The target is UPF0178 protein E7547_10240 from Oscillospiraceae, and the binder is a 67-residue helical minibinder.

Target sequence: MKIIIDADACPVVDIAVGIAKERNLECILVCDNTHFIQKDGAVTVIVDKGADSADCKIANLTEKSDVVITQDYGLAALVLGKGGKALNQNGLIYTDANIENLLFTRFIGKKERMAGNRTKGPKKRTAQNDADFIKAFNLCLDCN

Starting binder sequence: QRREEIFREAARIVRYLMRRAKRLGFSKEEREEVFDYAKRLAKRKLRENGVDDLIEALLRSIRRYLQ

Backbone model:
């Protein structure tokens, strides 16, 4: 089991790497921009920006029982299809049910459930956001 | 009408996932795994909306997306 992080604009990299170190798990950070992210306890993979390059790398690295951290529910669906687990930075564990609903909303262009919500694109995280992620991440890791 | 919409939405889930897997360069084996998963999602969509009787027709309709 390894942890693969879609690291561009990911606010939980330090938390996830820390937990991976505590559990002695391999941790891979995938970046598709020119900014280098280097963390003690993780291997950084840099891909050329554009054309799903990070998505492609994450998908190809993912094996059965791996855990992927990503905001991209389309990528998360493919991870689930390969027998992996996935969650986002806010502690949403991707399941068959919520992936289906996210894809349905995408097809009808419905964005209203985000329009009245203050959590859209938060720049400043709270302790609760981190706590929600930690709980979800440990659940994903414990169920192997 | 509504049943037909649910059927199309379920088929779109399969089409979306299969097209993305192909674009990302998945092997034939990996695309077969994704297809099996996508079928499960689409069948769940039909069951949750009370149109289980359309599952056989759905399976026939989506076969082309495995290509």
């Amino acid at each position: 089991m390894k942890i693969i992080i879609d690291a561009d604009a990911c606010p939980v990299v330090d938390i996830a790497v820390g937990i991976a170190k505590e559990r002695n798990l391999e941790c891979i950070l995938v970046c598709d921009n020119t900014h280098f992210i280097q963390k003690d306890g993780a291997v950084t993979v840099i891909v050329d920006k554009g054309a799903d390059s990070a998505d492609c790398k994450i998908a190809n690295l993912t094996e059965k029982s791996d855990v992927v951290i990503t905001q991209d529910y389309g990528l998360a669906a493919l991870v689930l299809g390969k027998g992996g687990k996935a969650l986002n930075q806010n502690g949403l564990i991707y399941t068959d049910a919520n992936i289906e609903n996210l894809l349905f909303t995408r097809f009808i262009g419905k964005k209203e459930r985000m329009a009245g919500n203050r959590t859209k694109g938060p720049k400043k995280r709270t302790a609760q956001n981190d706590a929600d992620f930690i709980k979800a991440f440990n659940l994903c890791l414990d169920c192997n | 009408q509504r049943r037909e919409e649910i059927f199309r939405e379920a088929a779109r889930i399969v089409r979306y996932l299969m097209r993305r897997a192909k674009r990302l360069g998945f092997s034939k084996e990996e695309r077969e795994e994704v297809f099996d998963y996508a079928k499960r999602l689409a069948k769940r969509k039909l069951r949750e909306n009370g149109v289980d009787d359309l599952i056989e027709a759905l399976l026939r309709s989506i076969r082309r997306y495995l290509q």

The site poses a mixed chemical problem. Its nonpolar surface is supplied by target residues such as Leu78, Leu80, Leu103, Phe104 and Phe107, which reward buried hydrophobic side chains. Set among them are acidic groups, Asp55, Asp72, Asp96 and Glu100, and one prominent basic group, Lys82. A binder therefore has to cover greasy patches while placing charge of the right sign beside each ionic residue. The starting design does this with two helices. Helix 1 carries Ile13, Tyr16, Leu17, Arg20 and Arg23; helix 2 carries Glu30, Val34, Tyr37, Leu41 and Lys45; Phe26 sits in the loop between them.

No measured affinities support the verdicts below: structures and outcomes alike are computed predictions. Each candidate is compared with the working design, meaning the best design so far.

## Candidate 1: p.Ile13Met/p.Leu41Thr

If the binder is given p.Ile13Met/p.Leu41Thr, it will likely bind the target much worse, so the working design stays as it is. In that design, binder Ile13 on helix 1 lies against target Leu103, and binder Leu41 on helix 2 rests on target Asp96. The model does not place either new side chain reliably. Threonine is smaller and more polar than leucine, so lost nonpolar contact may contribute, but the two mutations cannot be separated.

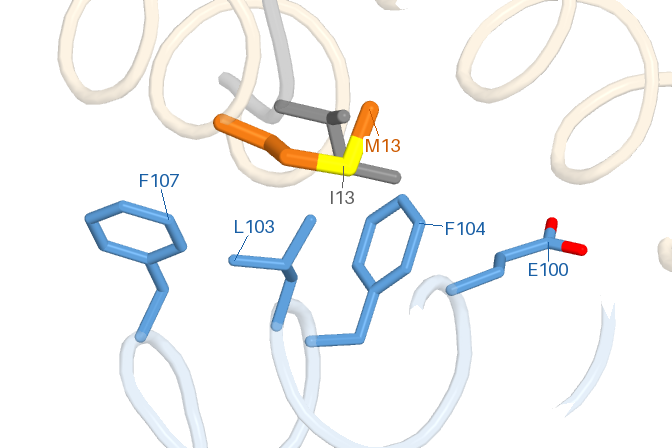
Close-up of p.Ile13Met near target Glu100, Leu103, Phe104 and Phe107, with the old side chain in gray, the new one in orange and the target's residues in blue. Throughout, dashed lines are the polar contacts of just the one model drawn; the text follows the consensus of the predictions, so the two can differ.

## Candidate 2: p.Arg23Tyr

p.Arg23Tyr in the binder, when compared with the working design, is predicted to produce looser binding, and it is not carried forward. Binder Arg23, near the end of helix 1, forms a salt bridge with target Asp52. Tyrosine is neutral at ordinary pH and cannot replace that ionic pairing, which is a likely reason for the loss. Its own position in the complex is uncertain.

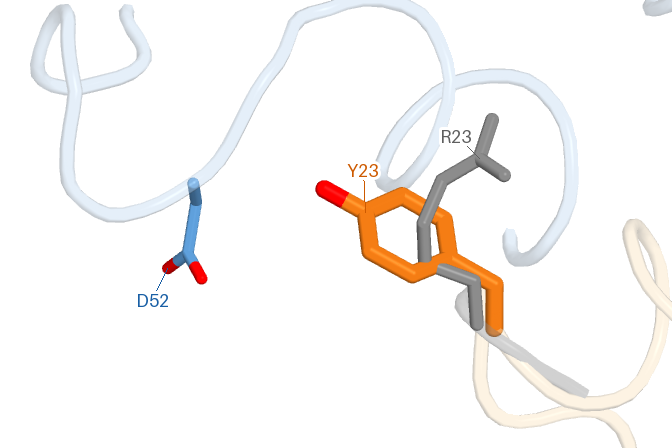
Close-up of p.Arg23Tyr beside target Asp52.

## Candidate 3: p.Arg23Leu

In the p.Arg23Leu variant, the bond with the target is predicted to be weaker than in the working design, which is retained. The same salt bridge to target Asp52 is at stake, this time with an aliphatic replacement. Leucine has neither charge nor hydrogen-bonding groups in its side chain, so it probably leaves the acidic residue without a partner. The model gives no dependable placement for it.

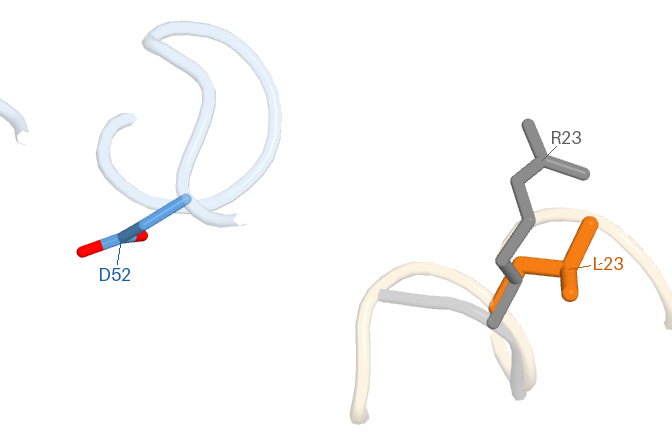
Close-up of p.Arg23Leu beside target Asp52.

## Candidate 4: p.Ile13Val/p.Arg20Met

Following p.Ile13Val/p.Arg20Met, the modelled binder–target complex shows impaired binding, and both mutations are dropped. Binder Arg20, in the middle of the helix 1 face, makes salt bridges with target Asp55 and Asp72 and also lies over Gly74 and Leu78. Binder Ile13 contacts target Leu103. Methionine can offer nonpolar bulk but no positive charge, so the loss of ionic pairing is a reasonable inference. The shortening of Ile13 may matter too; the pair does not show which change dominates.

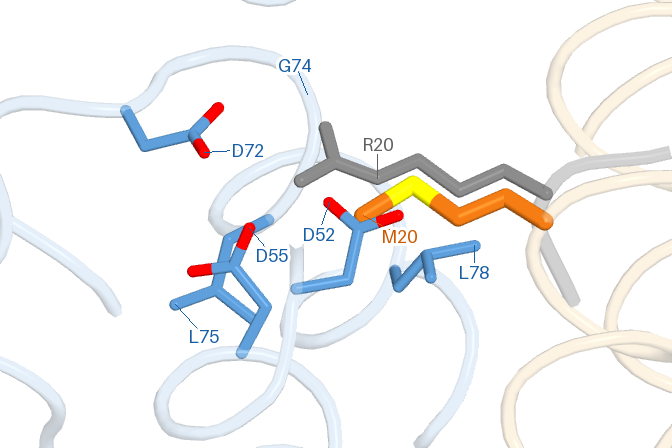
Close-up of p.Arg20Met near target Asp52, Asp55, Asp72, Gly74, Leu75 and Leu78.

## Candidate 5: p.Glu48Phe

As long as p.Glu48Phe is included, the binder is expected to underperform the working design, which keeps its glutamate. Binder Glu48, toward the end of helix 2, sits near target Glu100, an apparently unfavorable pairing of two negative charges. Removing one of them nevertheless brings no predicted gain. The phenylalanine is not confidently positioned, and the contacts do not explain the result.

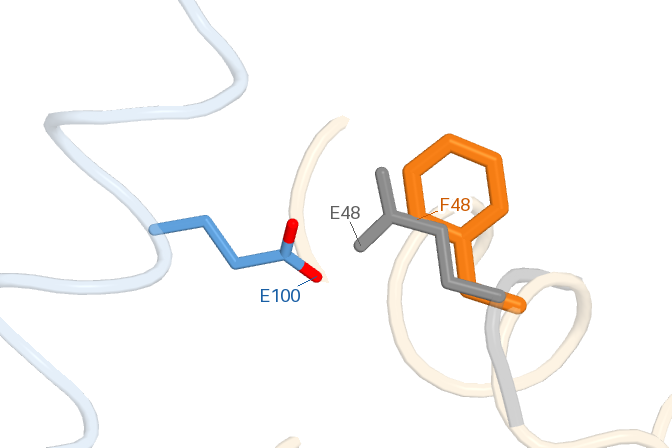
Close-up of p.Glu48Phe near target Glu100.

## Candidate 6: p.Phe26Val/p.Lys45Phe

If the binder is given p.Phe26Val/p.Lys45Phe, it will likely bind the target worse; neither mutation is kept. Binder Phe26, in the loop, covers target Ala59, Leu78 and Lys82. Binder Lys45, on helix 2, lies along target Glu100 and Phe104. Valine is much smaller than phenylalanine, while the new Phe45 gives up a positive charge near an acidic residue. Either loss could contribute, and the uncertain model does not apportion it.

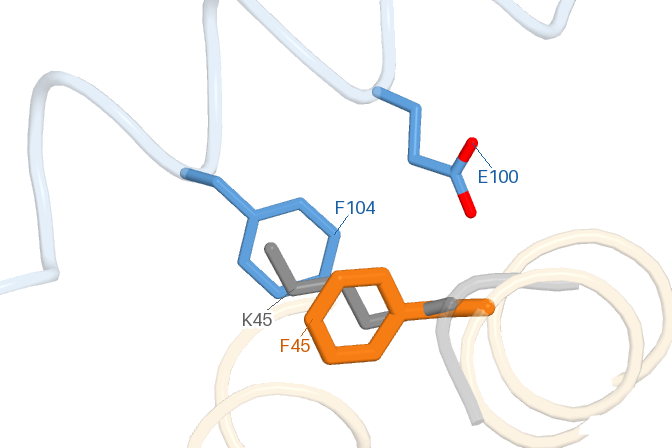
Close-up of p.Lys45Phe near target Glu100 and Phe104.

## Candidate 7: p.Arg23Pro/p.Leu24Val/p.Phe26Leu

p.Arg23Pro/p.Leu24Val/p.Phe26Leu in the binder, when compared with the working design, is predicted to produce much tighter binding, and the triple variant becomes the new working design. Binder Pro23 gives up the salt bridge with target Asp52 and touches Cys56 instead. Val24 trades contacts with target Asp52 and Asp55 for Ala59 and Asn60, keeps Cys56, and gains a hydrogen bond from its backbone to Asn60. Leu26 retains only Lys82 from the contacts of the former phenylalanine. Elsewhere, binder Glu33 gains a salt bridge with target Lys64, while Leu17 and Val34 lose contact with Leu78. The new contacts around Val24 may help, but the three mutations arrive together and none can be credited alone.

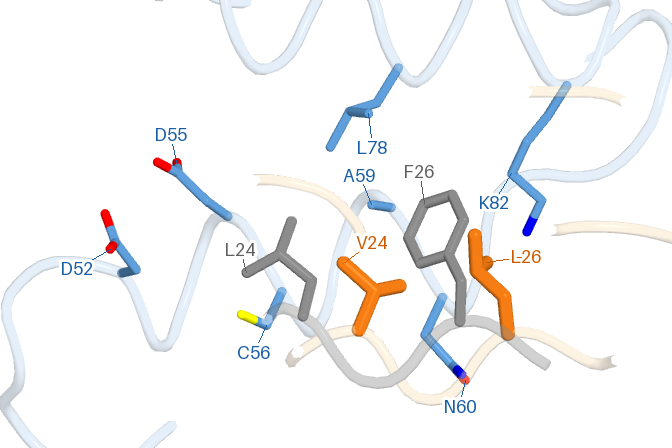
Close-up of p.Leu24Val and p.Phe26Leu near target Asp52, Asp55, Cys56, Ala59, Asn60, Leu78 and Lys82.

## Candidate 8: p.Leu26Ile/p.Val34Ile/p.Tyr37Gln

In the p.Leu26Ile/p.Val34Ile/p.Tyr37Gln variant, the bond with the target is predicted to be far weaker than in the working design, which remains in place. Binder Tyr37, on helix 2, spans target Ala77, Leu80, Gly81 and Asp96 and hydrogen-bonds to Asp96. Leu26 contacts Lys82, and Val34 has only marginal contact with its surroundings. Glutamine is polar but lacks the aromatic ring, so reduced coverage at position 37 is a plausible cause. The variant has no reliable placement, and the triple change leaves the blame unassigned.

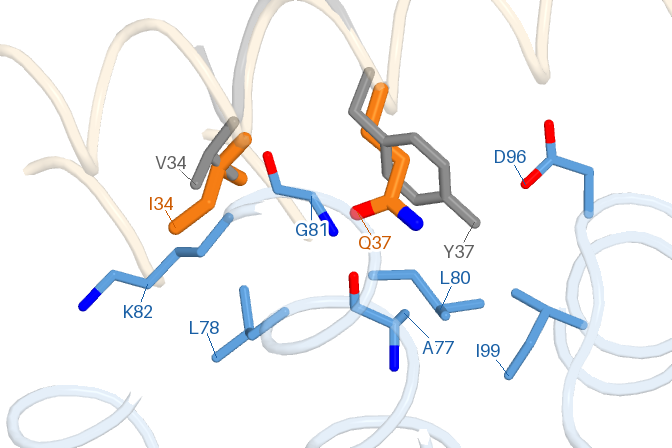
Close-up of p.Tyr37Gln and p.Val34Ile, with the variant laid onto the earlier design's pose, near target Ala77, Leu78, Leu80, Gly81, Lys82, Asp96 and Ile99.

## Candidate 9: p.Tyr16His/p.Glu33Arg

Following p.Tyr16His/p.Glu33Arg, the modelled binder–target complex shows impaired binding, and the working design is unchanged. Binder Tyr16, on helix 1, covers target Gly74, Leu103 and Phe107; His16 keeps only slight contact with Leu103. On helix 2, Glu33 loses its salt bridge with target Lys64, and Arg33 ends up at the edge of Gly81 and Lys82. Leu17 gains contact with Leu78, but Glu30 no longer lies against Lys82, though its salt bridge is not reported lost. The smaller ring at position 16 and the reversed charge at position 33 are both plausible contributors.

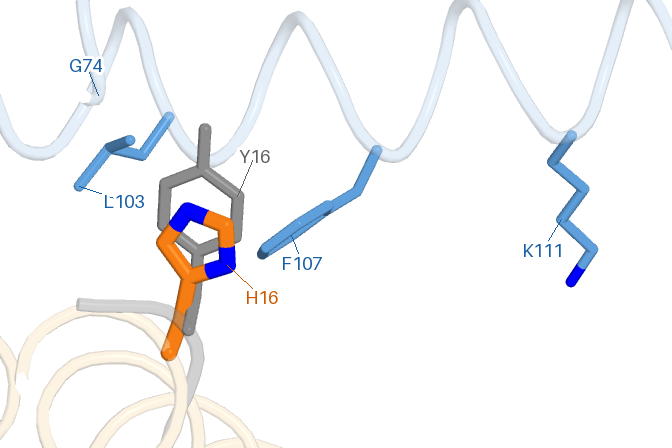
Close-up of p.Tyr16His near target Gly74, Leu103, Phe107 and Lys111.

## Candidate 10: p.Leu17Ile/p.Leu26Phe/p.Glu30Lys

As long as p.Leu17Ile/p.Leu26Phe/p.Glu30Lys is included, the binder is expected to underperform the working design, so all three mutations are set aside. Binder Ile17 keeps target Ala77 and adds Leu103, and Phe26 keeps Lys82 and adds Ala59. Tyr16 also gains contact with target Arg106. Against this, Lys30 replaces a salt bridge to target Lys82 with two neighboring positive charges, and Glu33 loses its bridge to Lys64. The charge reversal at position 30 is the likeliest reason, although no single mutation is isolated.

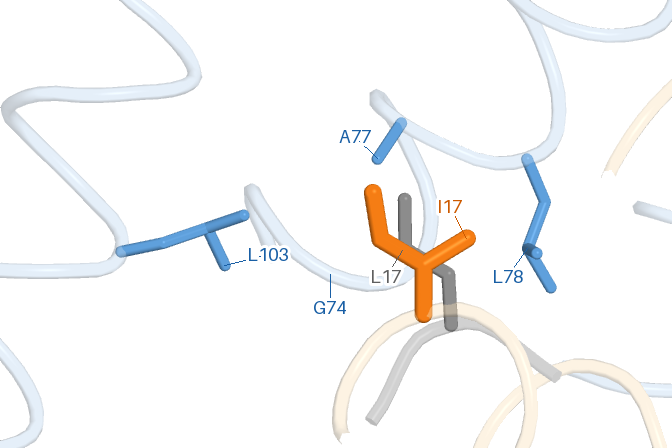
Close-up of p.Leu17Ile near target Gly74, Ala77, Leu78 and Leu103.

## Candidate 11: p.Arg12Ala

If the binder is given p.Arg12Ala, it will likely bind the target about as well as before; the working design keeps its arginine. Position 12 lies on helix 1, where both the long arginine and the short alanine touch target Phe107. Arg12 has no salt bridge here, so its charge probably contributes little.

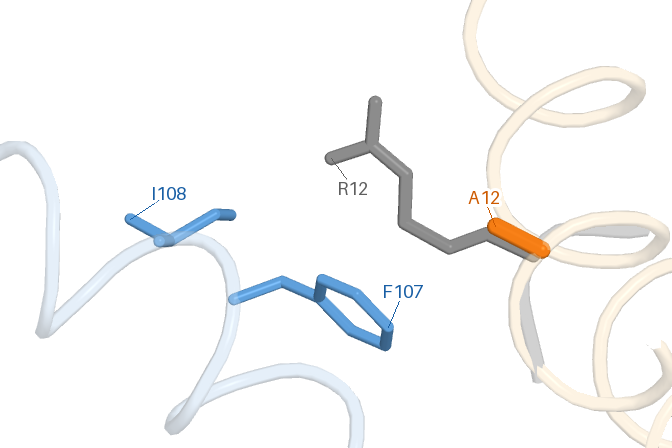
Close-up of p.Arg12Ala near target Phe107 and Ile108.

## Candidate 12: p.Arg40Tyr/p.Lys45Met

p.Arg40Tyr/p.Lys45Met in the binder, when compared with the working design, is predicted to produce far looser binding, and the pair is rejected. On helix 2, binder Arg40 forms a salt bridge with target Asp96, and Lys45 forms one with Glu100 while also lying against Phe104. Both replacements are uncharged, so two ionic pairings are probably lost together. The new side chains cannot be placed with confidence, and the separate effects remain unknown.

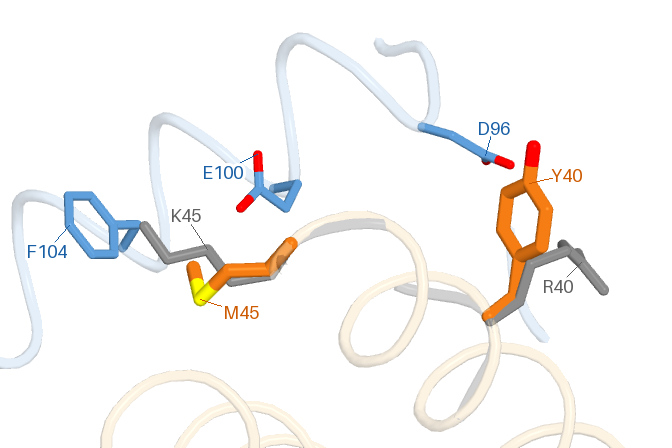
Close-up of p.Arg40Tyr and p.Lys45Met, with the variant laid onto the earlier design's pose, near target Asp96, Glu100 and Phe104.

## Candidate 13: p.Arg40Trp

In the p.Arg40Trp variant, the bond with the target is predicted to be far weaker than in the working design, which retains Arg40. This single mutation tests the position alone. Tryptophan offers a large aromatic surface but no positive charge for target Asp96, and the loss of that salt bridge is the simplest inference. Its bulk may also be poorly tolerated; the model gives no trustworthy placement to settle the point.

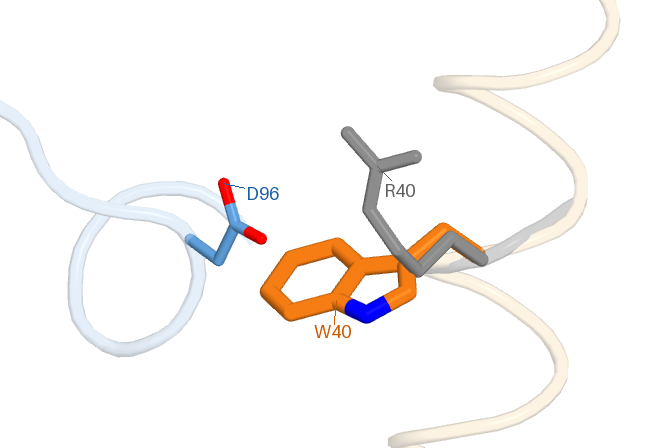
Close-up of p.Arg40Trp, with the variant laid onto the earlier design's pose, near target Asp96.

## Candidate 14: p.Pro23Arg

Following p.Pro23Arg, the modelled binder–target complex shows much improved binding, and the variant becomes the working design. The mutation restores the original arginine while Val24 and Leu26 stay. Arg23 has only slight contact with target Cys56, less than proline had. Leu26 gains Ala59 and Val34 gains Leu78, whereas Val24 loses its contact with Asn60 and Glu33 its salt bridge with Lys64. These contacts do not fully account for so large a gain. A positive charge near target Asp52 and Asp55 may help even without a modelled salt bridge.

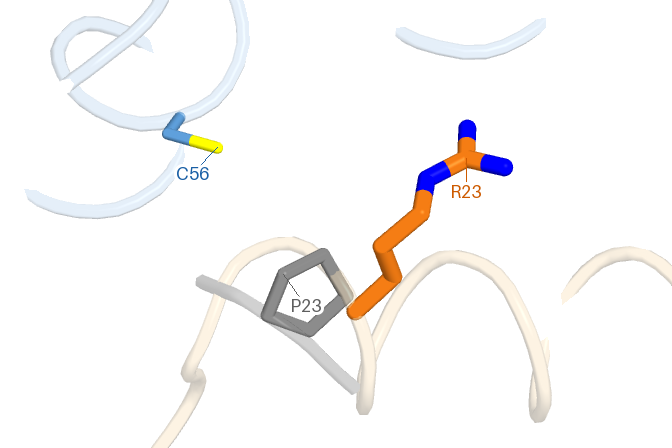
Close-up of p.Pro23Arg near target Cys56.

## Candidate 15: p.Arg20Tyr/p.Glu33Ile

As long as p.Arg20Tyr/p.Glu33Ile is included, the binder is expected to underperform the working design, and neither mutation is adopted. Binder Tyr20 hydrogen-bonds to target Asp55 and touches Asp55, Gly74, Leu75 and Leu78, but the salt bridges from Arg20 to Asp55 and Asp72 are gone. Ile33 has the same slight contact with Gly81 and Lys82 as Glu33. Lost charge pairing at position 20 is therefore the more visible explanation, though the mutations are not tested separately.

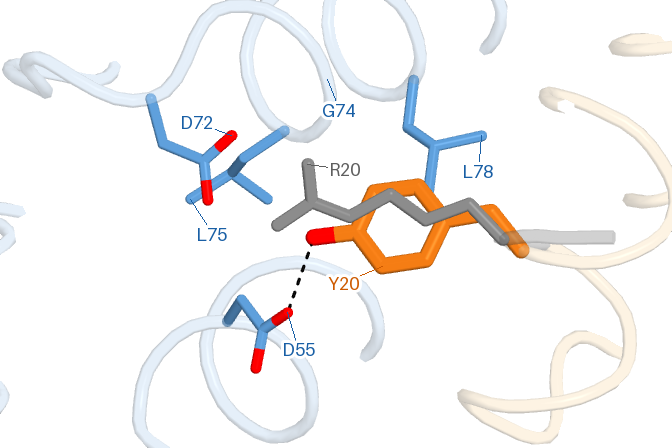
Close-up of p.Arg20Tyr near target Asp55, Asp72, Gly74, Leu75 and Leu78.

## Candidate 16: p.Val34Ile/p.Leu59Val

If the binder is given p.Val34Ile/p.Leu59Val, it will likely bind the target better, and both mutations enter the working design. Binder Ile34, on helix 2, keeps the contact with target Leu78 and adds Gly81, consistent with its slightly larger nonpolar side chain. Position 59, on helix 3, has no lasting contact with the target before or after. Leu26 loses its contact with Lys82. The interface points toward Ile34, but an indirect effect of Val59 cannot be excluded.

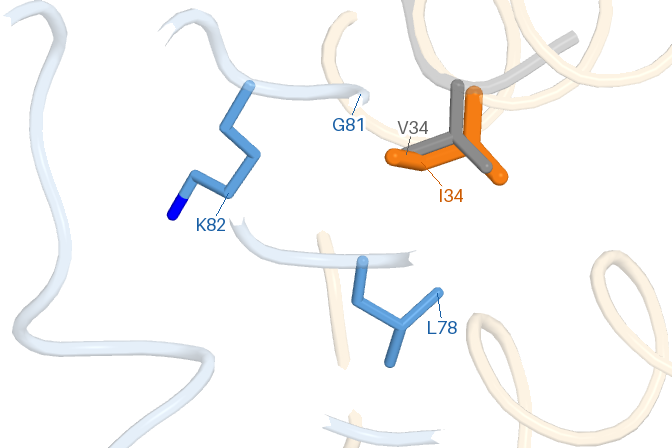
Close-up of p.Val34Ile near target Leu78, Gly81 and Lys82.

## Candidate 17: p.Val24Phe/p.Glu30Asp/p.Glu33Ser

p.Val24Phe/p.Glu30Asp/p.Glu33Ser in the binder, when compared with the working design, is predicted to produce roughly equivalent binding, so the working design stands. Binder Phe24 keeps target Asp55, Cys56 and Ala59, adds Asp52 and Leu78, and preserves the backbone hydrogen bond to Asn60. Asp30 maintains the salt bridge with Lys82, and the Ser33 side chain hydrogen-bonds to the backbone of Gly81. However, Arg23 loses its salt bridge with Asp55, and Arg20 comes near the similarly charged target Arg106. Gains and losses may simply offset each other.

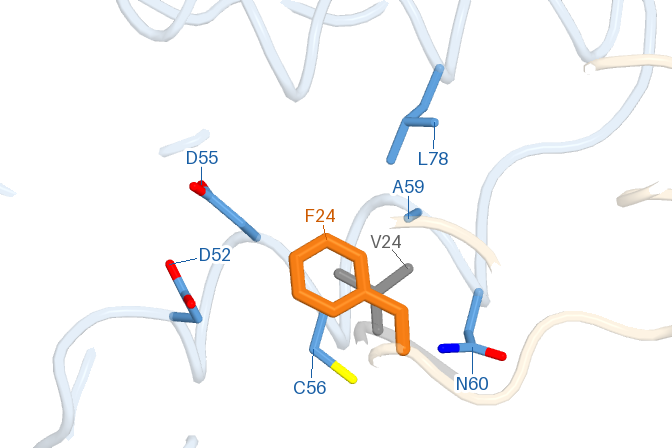
Close-up of p.Val24Phe near target Asp52, Asp55, Cys56, Ala59, Asn60 and Leu78.

## Candidate 18: p.Asp36Asn/p.Ala57Arg

In the p.Asp36Asn/p.Ala57Arg variant, the bond with the target is predicted to be about as strong as in the working design, which is kept. Position 36 on helix 2 and position 57 on helix 3 have no steady contact with the target in either version. Changing their charge therefore has little direct route to the interface.

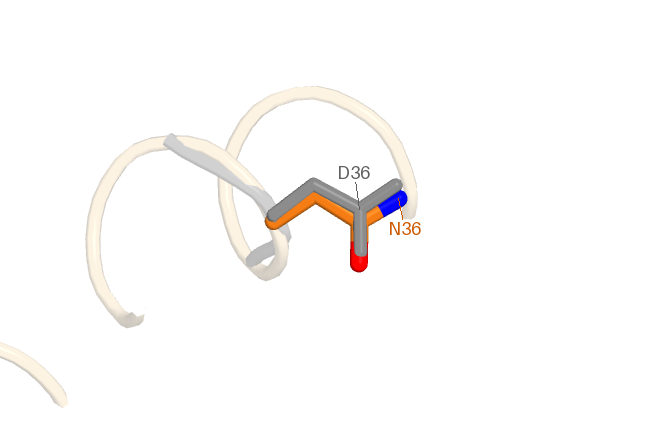
Close-up of p.Asp36Asn, with no target residue close enough to be drawn.

## Candidate 19: p.Lys28Arg

Following p.Lys28Arg, the modelled binder–target complex shows essentially unchanged binding, and the mutation is not carried forward. Position 28, at the helix 2 end nearest the loop, has no steady target contact with either side chain. The swap also preserves the positive charge, so a neutral prediction is unsurprising.

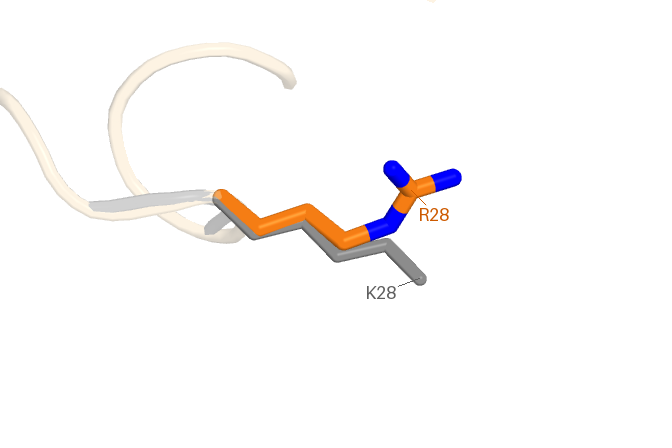
Close-up of p.Lys28Arg, with no target residue close enough to be drawn.

## Final design and lessons

The best design overall is the one established by candidate 16. It differs from the start by p.Leu24Val/p.Phe26Leu/p.Val34Ile/p.Leu59Val and is predicted to bind far better.

Final binder sequence: QRREEIFREAARIVRYLMRRAKRVGLSKEEREEIFDYAKRLAKRKLRENGVDDLIEALVRSIRRYLQ

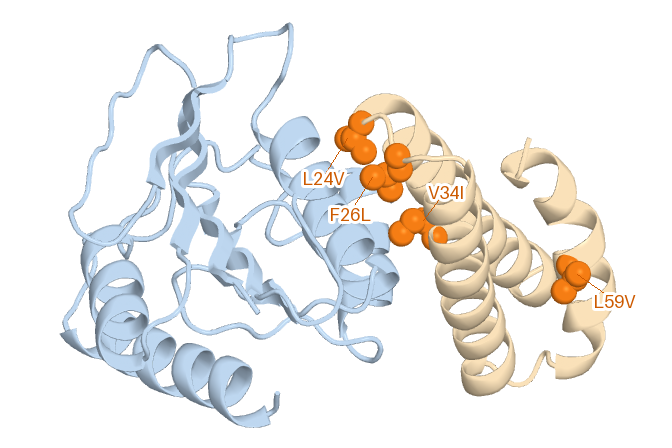
The whole final complex, with the target in pale blue, the binder in pale orange and the side chains that differ from the start as orange spheres.

On helix 1, the predictions favor arginine at binder positions 20 and 23, facing target Asp55 and Asp72. At position 23, tyrosine, leucine and proline all rank below arginine in their respective backgrounds; at position 20, methionine and tyrosine fare worse, but only alongside other mutations. Tyr16 provides broad aromatic cover over Gly74, Leu103 and Phe107, and its histidine variant is worse in a paired test. Position 12 is tolerant, since alanine performs about as well as arginine.

Around the loop, Val24 and Leu26 belong to the favored combination, though their separate contributions are unresolved. Phe24 appears tolerable in company. On helix 2, position 30 suits an acidic side chain that can pair with target Lys82, and lysine there is a doubtful choice. Ile34 fits the nonpolar surface at Leu78 and Gly81 in the final background, despite its presence in one poor triple variant. Tyr37 combines aromatic cover with a hydrogen bond to Asp96.

Farther along helix 2, a basic residue is favored at position 45, opposite Glu100, although both replacements there are tested in pairs. Arg40 should be retained: tryptophan alone is predicted to be far worse, even though the final model shows no listed contact for this arginine. Glu48 is also best left alone, since phenylalanine does not relieve its apparent clash of charge with Glu100 to any benefit.

Overall, the predictions favor a binder with nonpolar and aromatic side chains over the leucine- and phenylalanine-rich surface, arginine or lysine beside the acidic residues, and an acid beside Lys82. They advise against giving up those charges for neutral bulk, and suggest little return from mutations at positions 28, 36 and 57, away from the interface.